# Side-chain edits in a minibinder modelled against a ParE-like toxin domain

The target was a ParE-like toxin domain-containing protein from Pseudomonadota. Its site combined helices near the N-terminus with an adjacent strand surface, and the binder was a helical protein of 94 residues. All structures and binding outcomes described here were computational predictions, not experimental measurements.

Target sequence: MNHFAAPSFWEAYGKLSPAIQAKADTSFAKLRADPFYPSLHFKQVGRYWSARIDLNHRAVAIRDQDDFVWFWIGTHSEYDRLLK

Starting binder sequence: SLSKTVKEMIKLMEAGQNGYSAKKQAKYFKEILPHFSPNFLKYIEKNAKKNPEFKKKAKKYYKIIYKEVKKEAKTKEDKKVLKYLKEIIKILES

A model of the two together, with the target as the first chain:
Amino acid sequence: MNHFAAPSFWEAYGKLSPAIQAKADTSFAKLRADPFYPSLHFKQVGRYWSARIDLNHRAVAIRDQDDFVWFWIGTHSEYDRLLK
Amino acid sequence: SLSKTVKEMIKLMEAGQNGYSAKKQAKYFKEILPHFSPNFLKYIEKNAKKNPEFKKKAKKYYKIIYKEVKKEAKTKEDKKVLKYLKEIIKILES
Repeated sequence: MNHFAAPSFWEAYGKLSPAIQAKADTSFAKLRADPFYPSLHFKQVGRYWSARIDLNHRAVAIRDQDDFVWFWIGTHSEYDRLLK
Repeated sequence: SLSKTVKEMIKLMEAGQNGYSAKKQAKYFKEILPHFSPNFLKYIEKNAKKNPEFKKKAKKYYKIIYKEVKKEAKTKEDKKVLKYLKEIIKILES
């Protein structure tokens, strides 16, 4: 199981506050160690995969076999608009 | 020193230049492009102006992706993807 972050992810990540960036770093460290870690809520949502950063932030990936490409991160409200 | 986001983008672009990762990145670029921020080109331009290493690595990376997409470009959507890649490359060559 491999995780990659596309340039679009890093552009979106760069817009986040340092505090949320730190939470994102922690969440991805947990994901790499245990993808079933409960607080991650790592799951398929439509054709995408989602992970929870905190109450108000989500990250989104596409899946190809066992590879995940993270292409976006942001607020839950932006996430809802992205998935519509 | 470089921000974390710029360092991580340089690492990705170096990996993409090693062949198989570039082909995967081209496949995924086409899929994720509709979700790019409207400010993505401006973000690329800003970092290219500030960081010569980013500019050099990004130029090589996006030219490789352009070549991979062009090999199999057939649809109207593929042509839009190539046009966007040309805009990125133009910024990186300026």

Initially, binder helix 1 lay against target Ala6, Pro7, Trp10 and Tyr13. Helix 2 covered target Ile62, Val69 and Phe71 and paired lysines with target Asp64 and Asp67, while the following loop and helix 3 met target Ser8 and Glu11. Each round was compared with the parent sequence, the best design up to that point.

## Round 1: T5L

T5L was strongly disfavored by the calculation. Thr5, in binder helix 1, had rested against target Trp10 and Tyr13, but the leucine variant could not be placed reliably. The larger side chain may have crowded these rings.

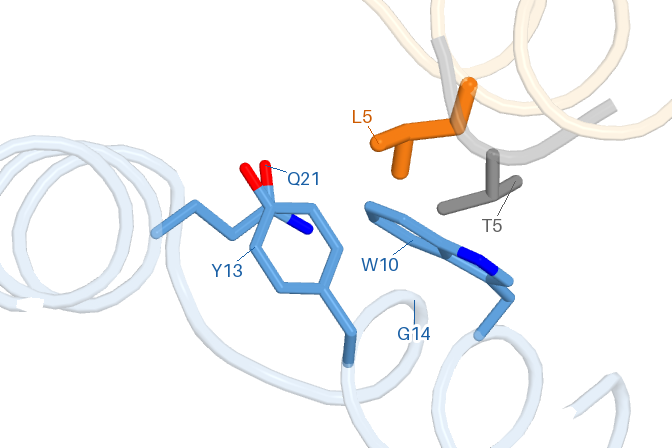
T5L overlaid on the earlier pose near target Trp10 and Tyr13, with the old side chain gray, the new one orange and target residues blue. Here and below, any dashes link polar atoms that lie close in one sampled model; only those that persist from model to model count as bonds in the text.

## Round 2: N39F

N39F was predicted to destabilize the complex severely. Binder loop residue Asn39 had only grazed target Glu11 and Lys15, and phenylalanine left the binding mode uncertain. A bulky nonpolar ring probably suited this charged edge poorly.

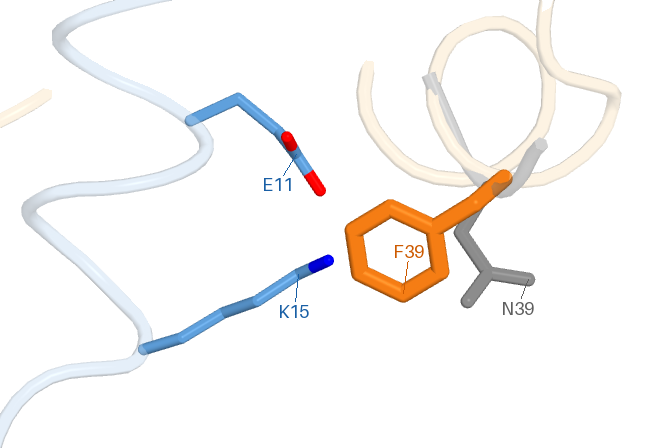
N39F overlaid on the earlier pose beside target Glu11 and Lys15.

## Round 3: A15Q

The calculation favored A15Q, which entered the parent sequence. Neither alanine nor glutamine at this position in binder helix 1 made a persistent target contact, so the contacts did not explain the gain.

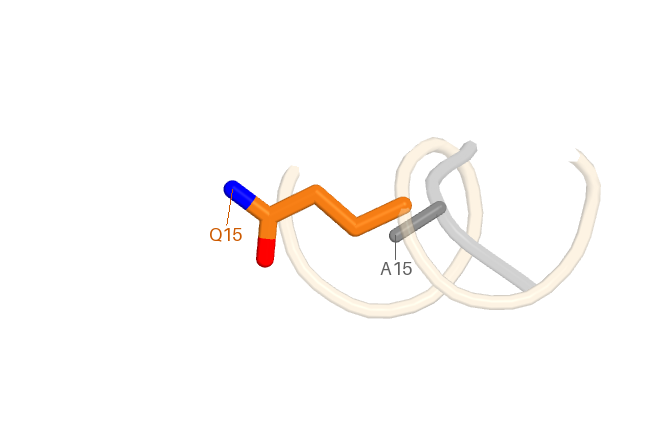
A15Q, with no target residue close enough to be drawn.

## Round 4: E31V + F36I + N39D

E31V + F36I + N39D was heavily disfavored, yielding no dependable model of the complex. Binder Glu31 had lain against target Ile62, Phe36 against target Ser8, and Asn39 marginally against target Glu11. Shorter, branched side chains may have weakened the packing, and aspartate may have repelled Glu11, but these effects could not be separated.

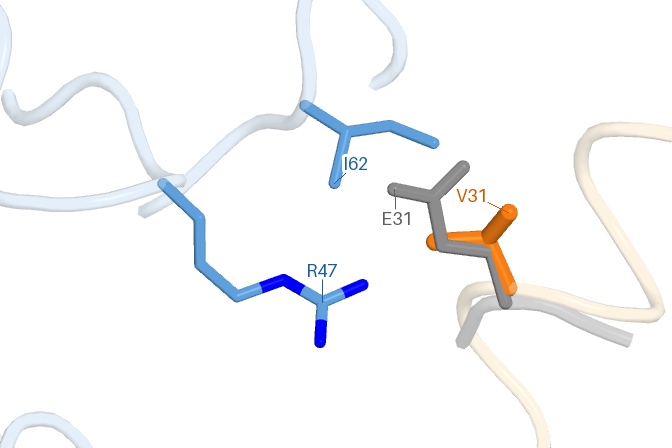
E31V with target Arg47 and Ile62.

## Round 5: K27R

A large destabilization was predicted for K27R. Lys27, in binder helix 2, had formed a salt bridge with target Asp64, whereas the arginine variant had no trustworthy placement. Since the charge was conserved, arginine's length or broad guanidinium group may have been responsible.

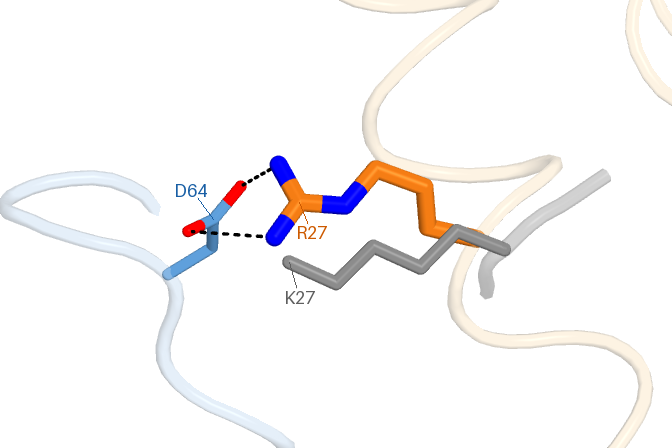
K27R beside target Asp64.

## Round 6: F40W

F40W was also strongly disfavored. Phe40, in binder helix 3, had fitted against target Pro7, Ser8 and Glu11. Tryptophan left the arrangement unresolved, suggesting that a fused double ring was too wide for the space.

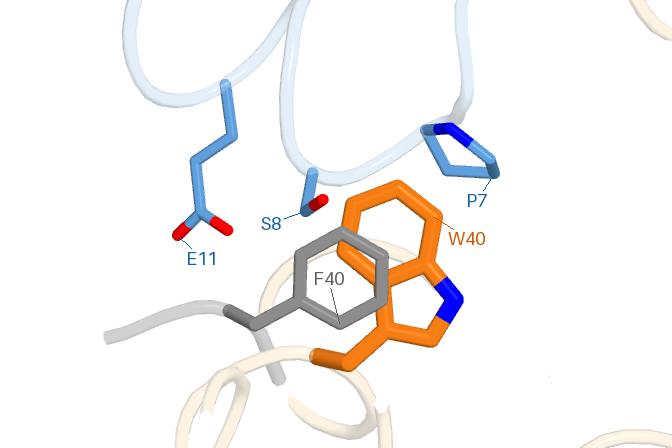
F40W with target Pro7, Ser8 and Glu11.

## Round 7: Y20K

Y20K was predicted to destabilize the complex markedly. In the parent sequence, binder loop residue Tyr20 touched target Phe4 and Asp67 and hydrogen-bonded to the latter. The lysine variant could not be positioned with confidence, perhaps because a possible charge pairing did not compensate for the missing ring.

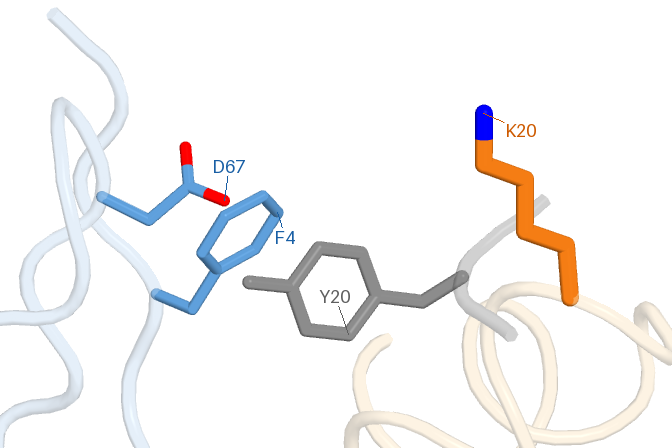
Y20K overlaid on the earlier pose near target Phe4 and Asp67.

## Round 8: L12Y

L12Y was strongly favored by the calculation and was carried forward. Leu12, in binder helix 1, had reached only target Ala6 and Pro7. Tyrosine kept both and added target Phe4, Ala5 and Val69. Its longer, flat side chain apparently covered a largely nonpolar patch that leucine had only partly occupied.

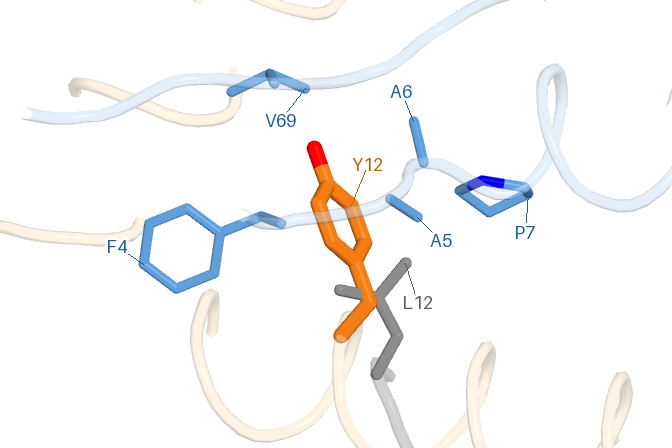
L12Y with target Phe4, Ala5, Ala6, Pro7 and Val69.

## Round 9: Y20F

Y20F was essentially neutral in the calculation and was not retained. With Tyr12 installed, binder Tyr20 no longer held a stable target contact, while phenylalanine leaned against target Phe4. The hydroxyl seemed dispensable in this background, but the added contact brought no clear benefit.

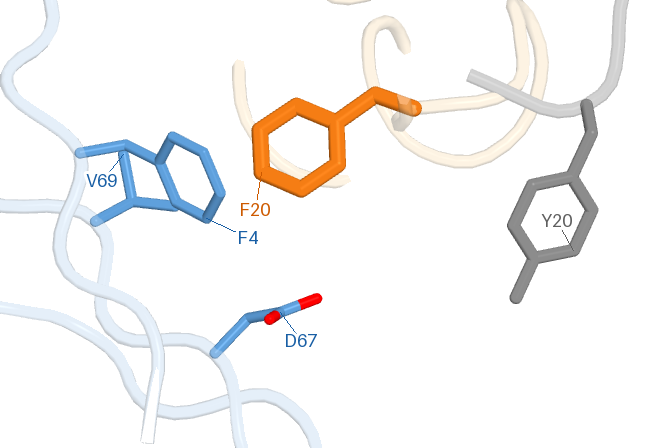
Y20F near target Phe4, Asp67 and Val69, with the old binder overlaid on the new pose.

## Round 10: G19Q + Y20F + Y28I

G19Q + Y20F + Y28I was predicted to stabilize the complex and became the parent sequence. Binder positions 19 and 20 had lacked lasting contacts; Gln19 now met target Phe4, and Phe20 met target Phe4, Asp67 and Val69. In helix 2, Ile28 kept tyrosine's contacts with target Ile62 and Val69 but lost its packing and hydrogen bond with target Asp64. Binder Lys24 settled against both aspartates. The smaller residue at position 28 may have let its neighbors approach, although no single edit could be credited.

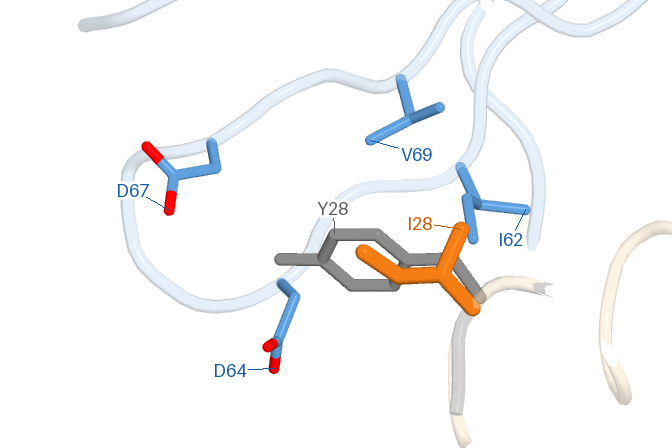
Y28I with target Ile62, Asp64, Asp67 and Val69.

## Round 11: E8L + F20Y + I28P

The calculation strongly disfavored E8L + F20Y + I28P, and no reliable complex emerged. Binder Glu8 had bordered target Trp10, Phe20 had contacted target Phe4, Asp67 and Val69, and Ile28 had covered target Ile62 and Val69. Proline, lacking a backbone amide hydrogen, plausibly disrupted helix 2, though its effect was not isolated.

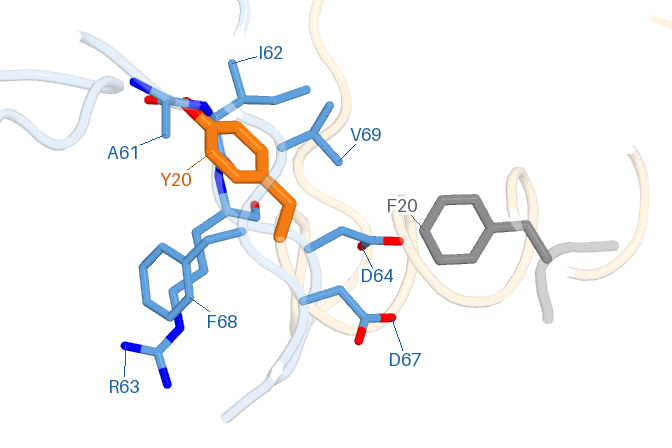
F20Y overlaid on the earlier pose near target Ile62, Asp64, Asp67 and Val69.

## Round 12: Y12A + E31T + N39Y

Y12A + E31T + N39Y was predicted to be highly destabilizing, with the binder's placement left in doubt. The edits removed the ring spanning target Phe4 to Pro7 and Val69, shortened the side chain beside target Ile62, and added bulk near target Glu11. Rounds 8 and 2 made the first and third changes plausible causes, without distinguishing them.

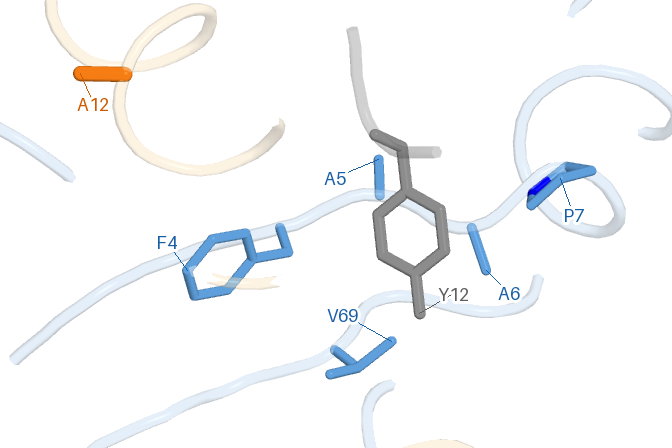
Y12A overlaid on the earlier pose with target Phe4, Ala5, Ala6, Pro7 and Val69.

## Round 13: M9A

M9A left predicted stability about unchanged and was not adopted. Met9, in binder helix 1, had touched target Pro7 and Trp10; alanine kept only Trp10. Binder Met13 and Tyr43 gained contacts with Pro7, and Phe40 with target Glu11, which may have offset the loss.

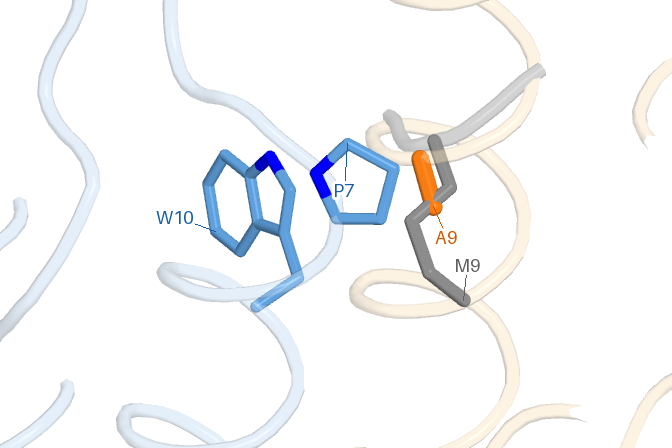
M9A with target Pro7 and Trp10.

## Round 14: F40Y

F40Y was neither favored nor disfavored, so the parent sequence stood. Tyrosine lay against target Pro7 and Ser8 as phenylalanine had, and binder Glu31 gained a salt bridge with target Arg47. Together with round 6, this suggested room for a hydroxyl but not a second ring.

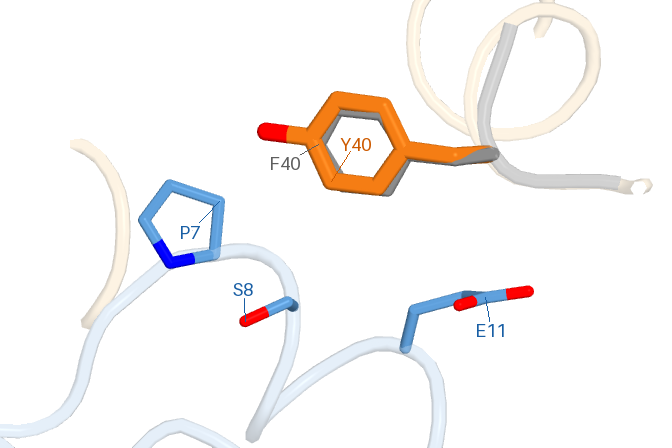
F40Y with target Pro7, Ser8 and Glu11.

## Round 15: E31N

The calculation was largely indifferent to E31N, which was set aside. Binder Glu31 had rested on target Ile62, whereas the shorter asparagine only brushed it. Neither close packing nor negative charge appeared essential here.

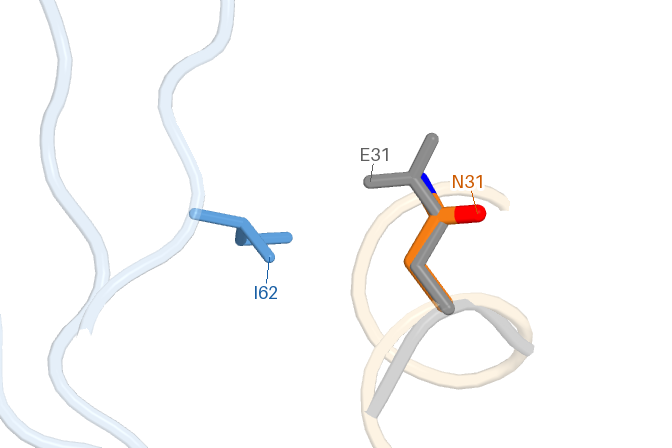
E31N beside target Ile62.

## Round 16: F20Y + I32N + Y43F

F20Y + I32N + Y43F was sharply disfavored and gave no well-defined binding mode. Binder Phe20 had adjoined target Phe4, Asp67 and Val69, Ile32 had covered target Ile62 and Phe71, and Tyr43 had met target Glu11. A polar amide on the hydrophobic strand surface was a likely liability, but either hydroxyl change could have contributed.

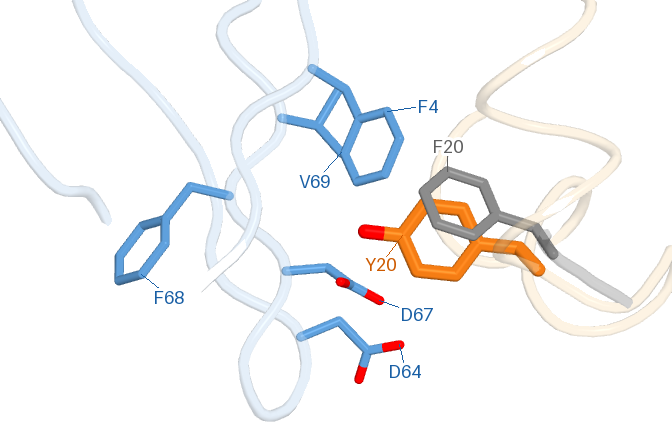
F20Y overlaid on the earlier pose near target Phe4, Asp64, Asp67 and Val69.

## Round 17: K24Y + F36Y + Y43W

K24Y + F36Y + Y43W was predicted to destabilize the complex greatly. Binder Tyr24 still touched target Asp64 but lacked lysine's salt bridges to Asp64 and Asp67. Tyr36 kept the contact with target Ser8, and Trp43 added target Pro7 and Trp10 to its predecessor's Glu11 contact.

Elsewhere, binder Glu31 paired with target Arg47 and binder Phe40 reached target Glu11, while binder Thr5, Gln19 and Phe20 lost target Tyr13, Phe4 and Asp67, respectively. The lost lysine salt bridges may have outweighed the new packing, although K24Y was not examined alone.

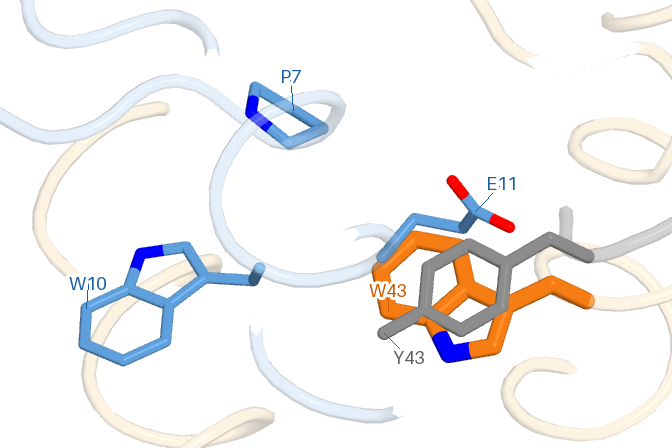
Y43W with target Pro7, Trp10 and Glu11.

## Round 18: N39S

N39S had little predicted effect and was not kept. Binder Asn39 had scarcely reached target Glu11, while serine hydrogen-bonded to both Glu11 and Lys15. Such bonds probably competed with water, leaving little net gain.

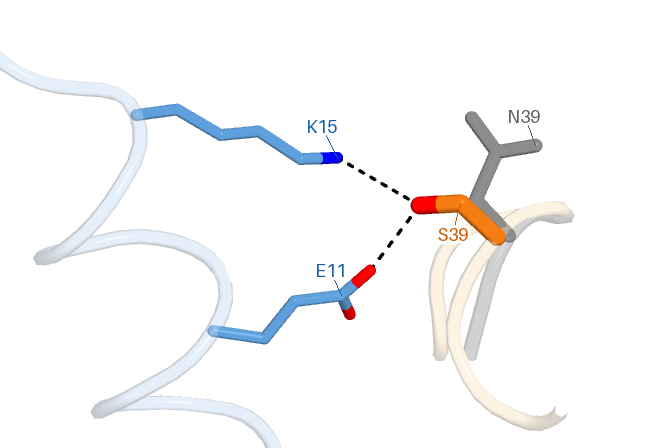
N39S with target Glu11 and Lys15.

## Round 19: K4H

K4H proved about neutral in the calculation, leaving the parent sequence in place. Lys4, in binder helix 1, had hydrogen-bonded to target Tyr13 and formed a salt bridge with target Asp25. Histidine only skimmed these residues and target Trp10, implying that the lysine's interactions contributed little.

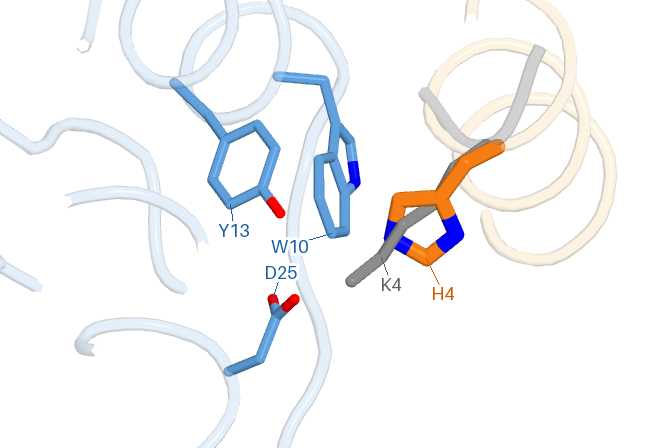
K4H with target Trp10, Tyr13 and Asp25.

## What the predictions favored at this site

The best design, from round 10, carried L12Y + A15Q + G19Q + Y20F + Y28I. It was strongly favored over the starting binder, and its interface was modelled with confidence.

Final binder sequence: SLSKTVKEMIKYMEQGQNQFSAKKQAKIFKEILPHFSPNFLKYIEKNAKKNPEFKKKAKKYYKIIYKEVKKEAKTKEDKKVLKYLKEIIKILES

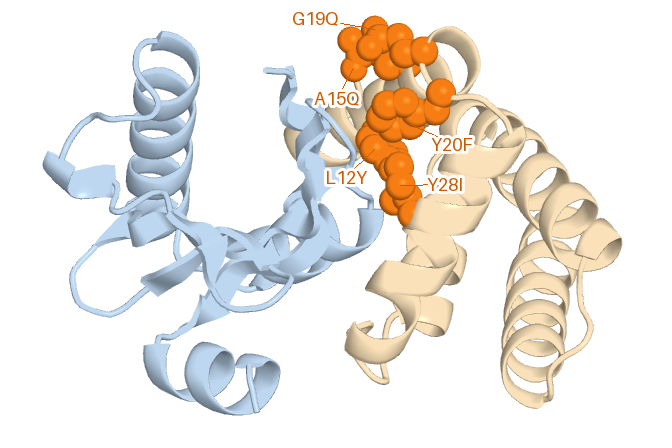
The final complex, with the target pale blue, the binder pale orange and side chains differing from the start shown as orange spheres.

The predictions favored broad coverage of the target's nonpolar surface, most clearly by binder Tyr12 across target Phe4 to Pro7 and Val69. Binder Gln19, Phe20 and Ile28 helped as a set, and Ile32 covered target Ile62 and Phe71. Lysines at binder positions 24 and 27 complemented target Asp64 and Asp67. Gln15 was favored without a lasting contact.

Elsewhere, size appeared limiting: the calculation preferred threonine to leucine at binder position 5, a small polar residue at 39 and a single aromatic ring at 40. Positions 4, 9 and 31 tolerated the single edits tried, and extra polar contacts at the margins brought no clear gain. Lysine at 20, arginine at 27, phenylalanine at 39 and tryptophan at 40 were each strongly disfavored. Evidence from combined edits also cautioned against proline in helix 2, a polar residue at 32, and removing the ring at 12 or the charge at 24.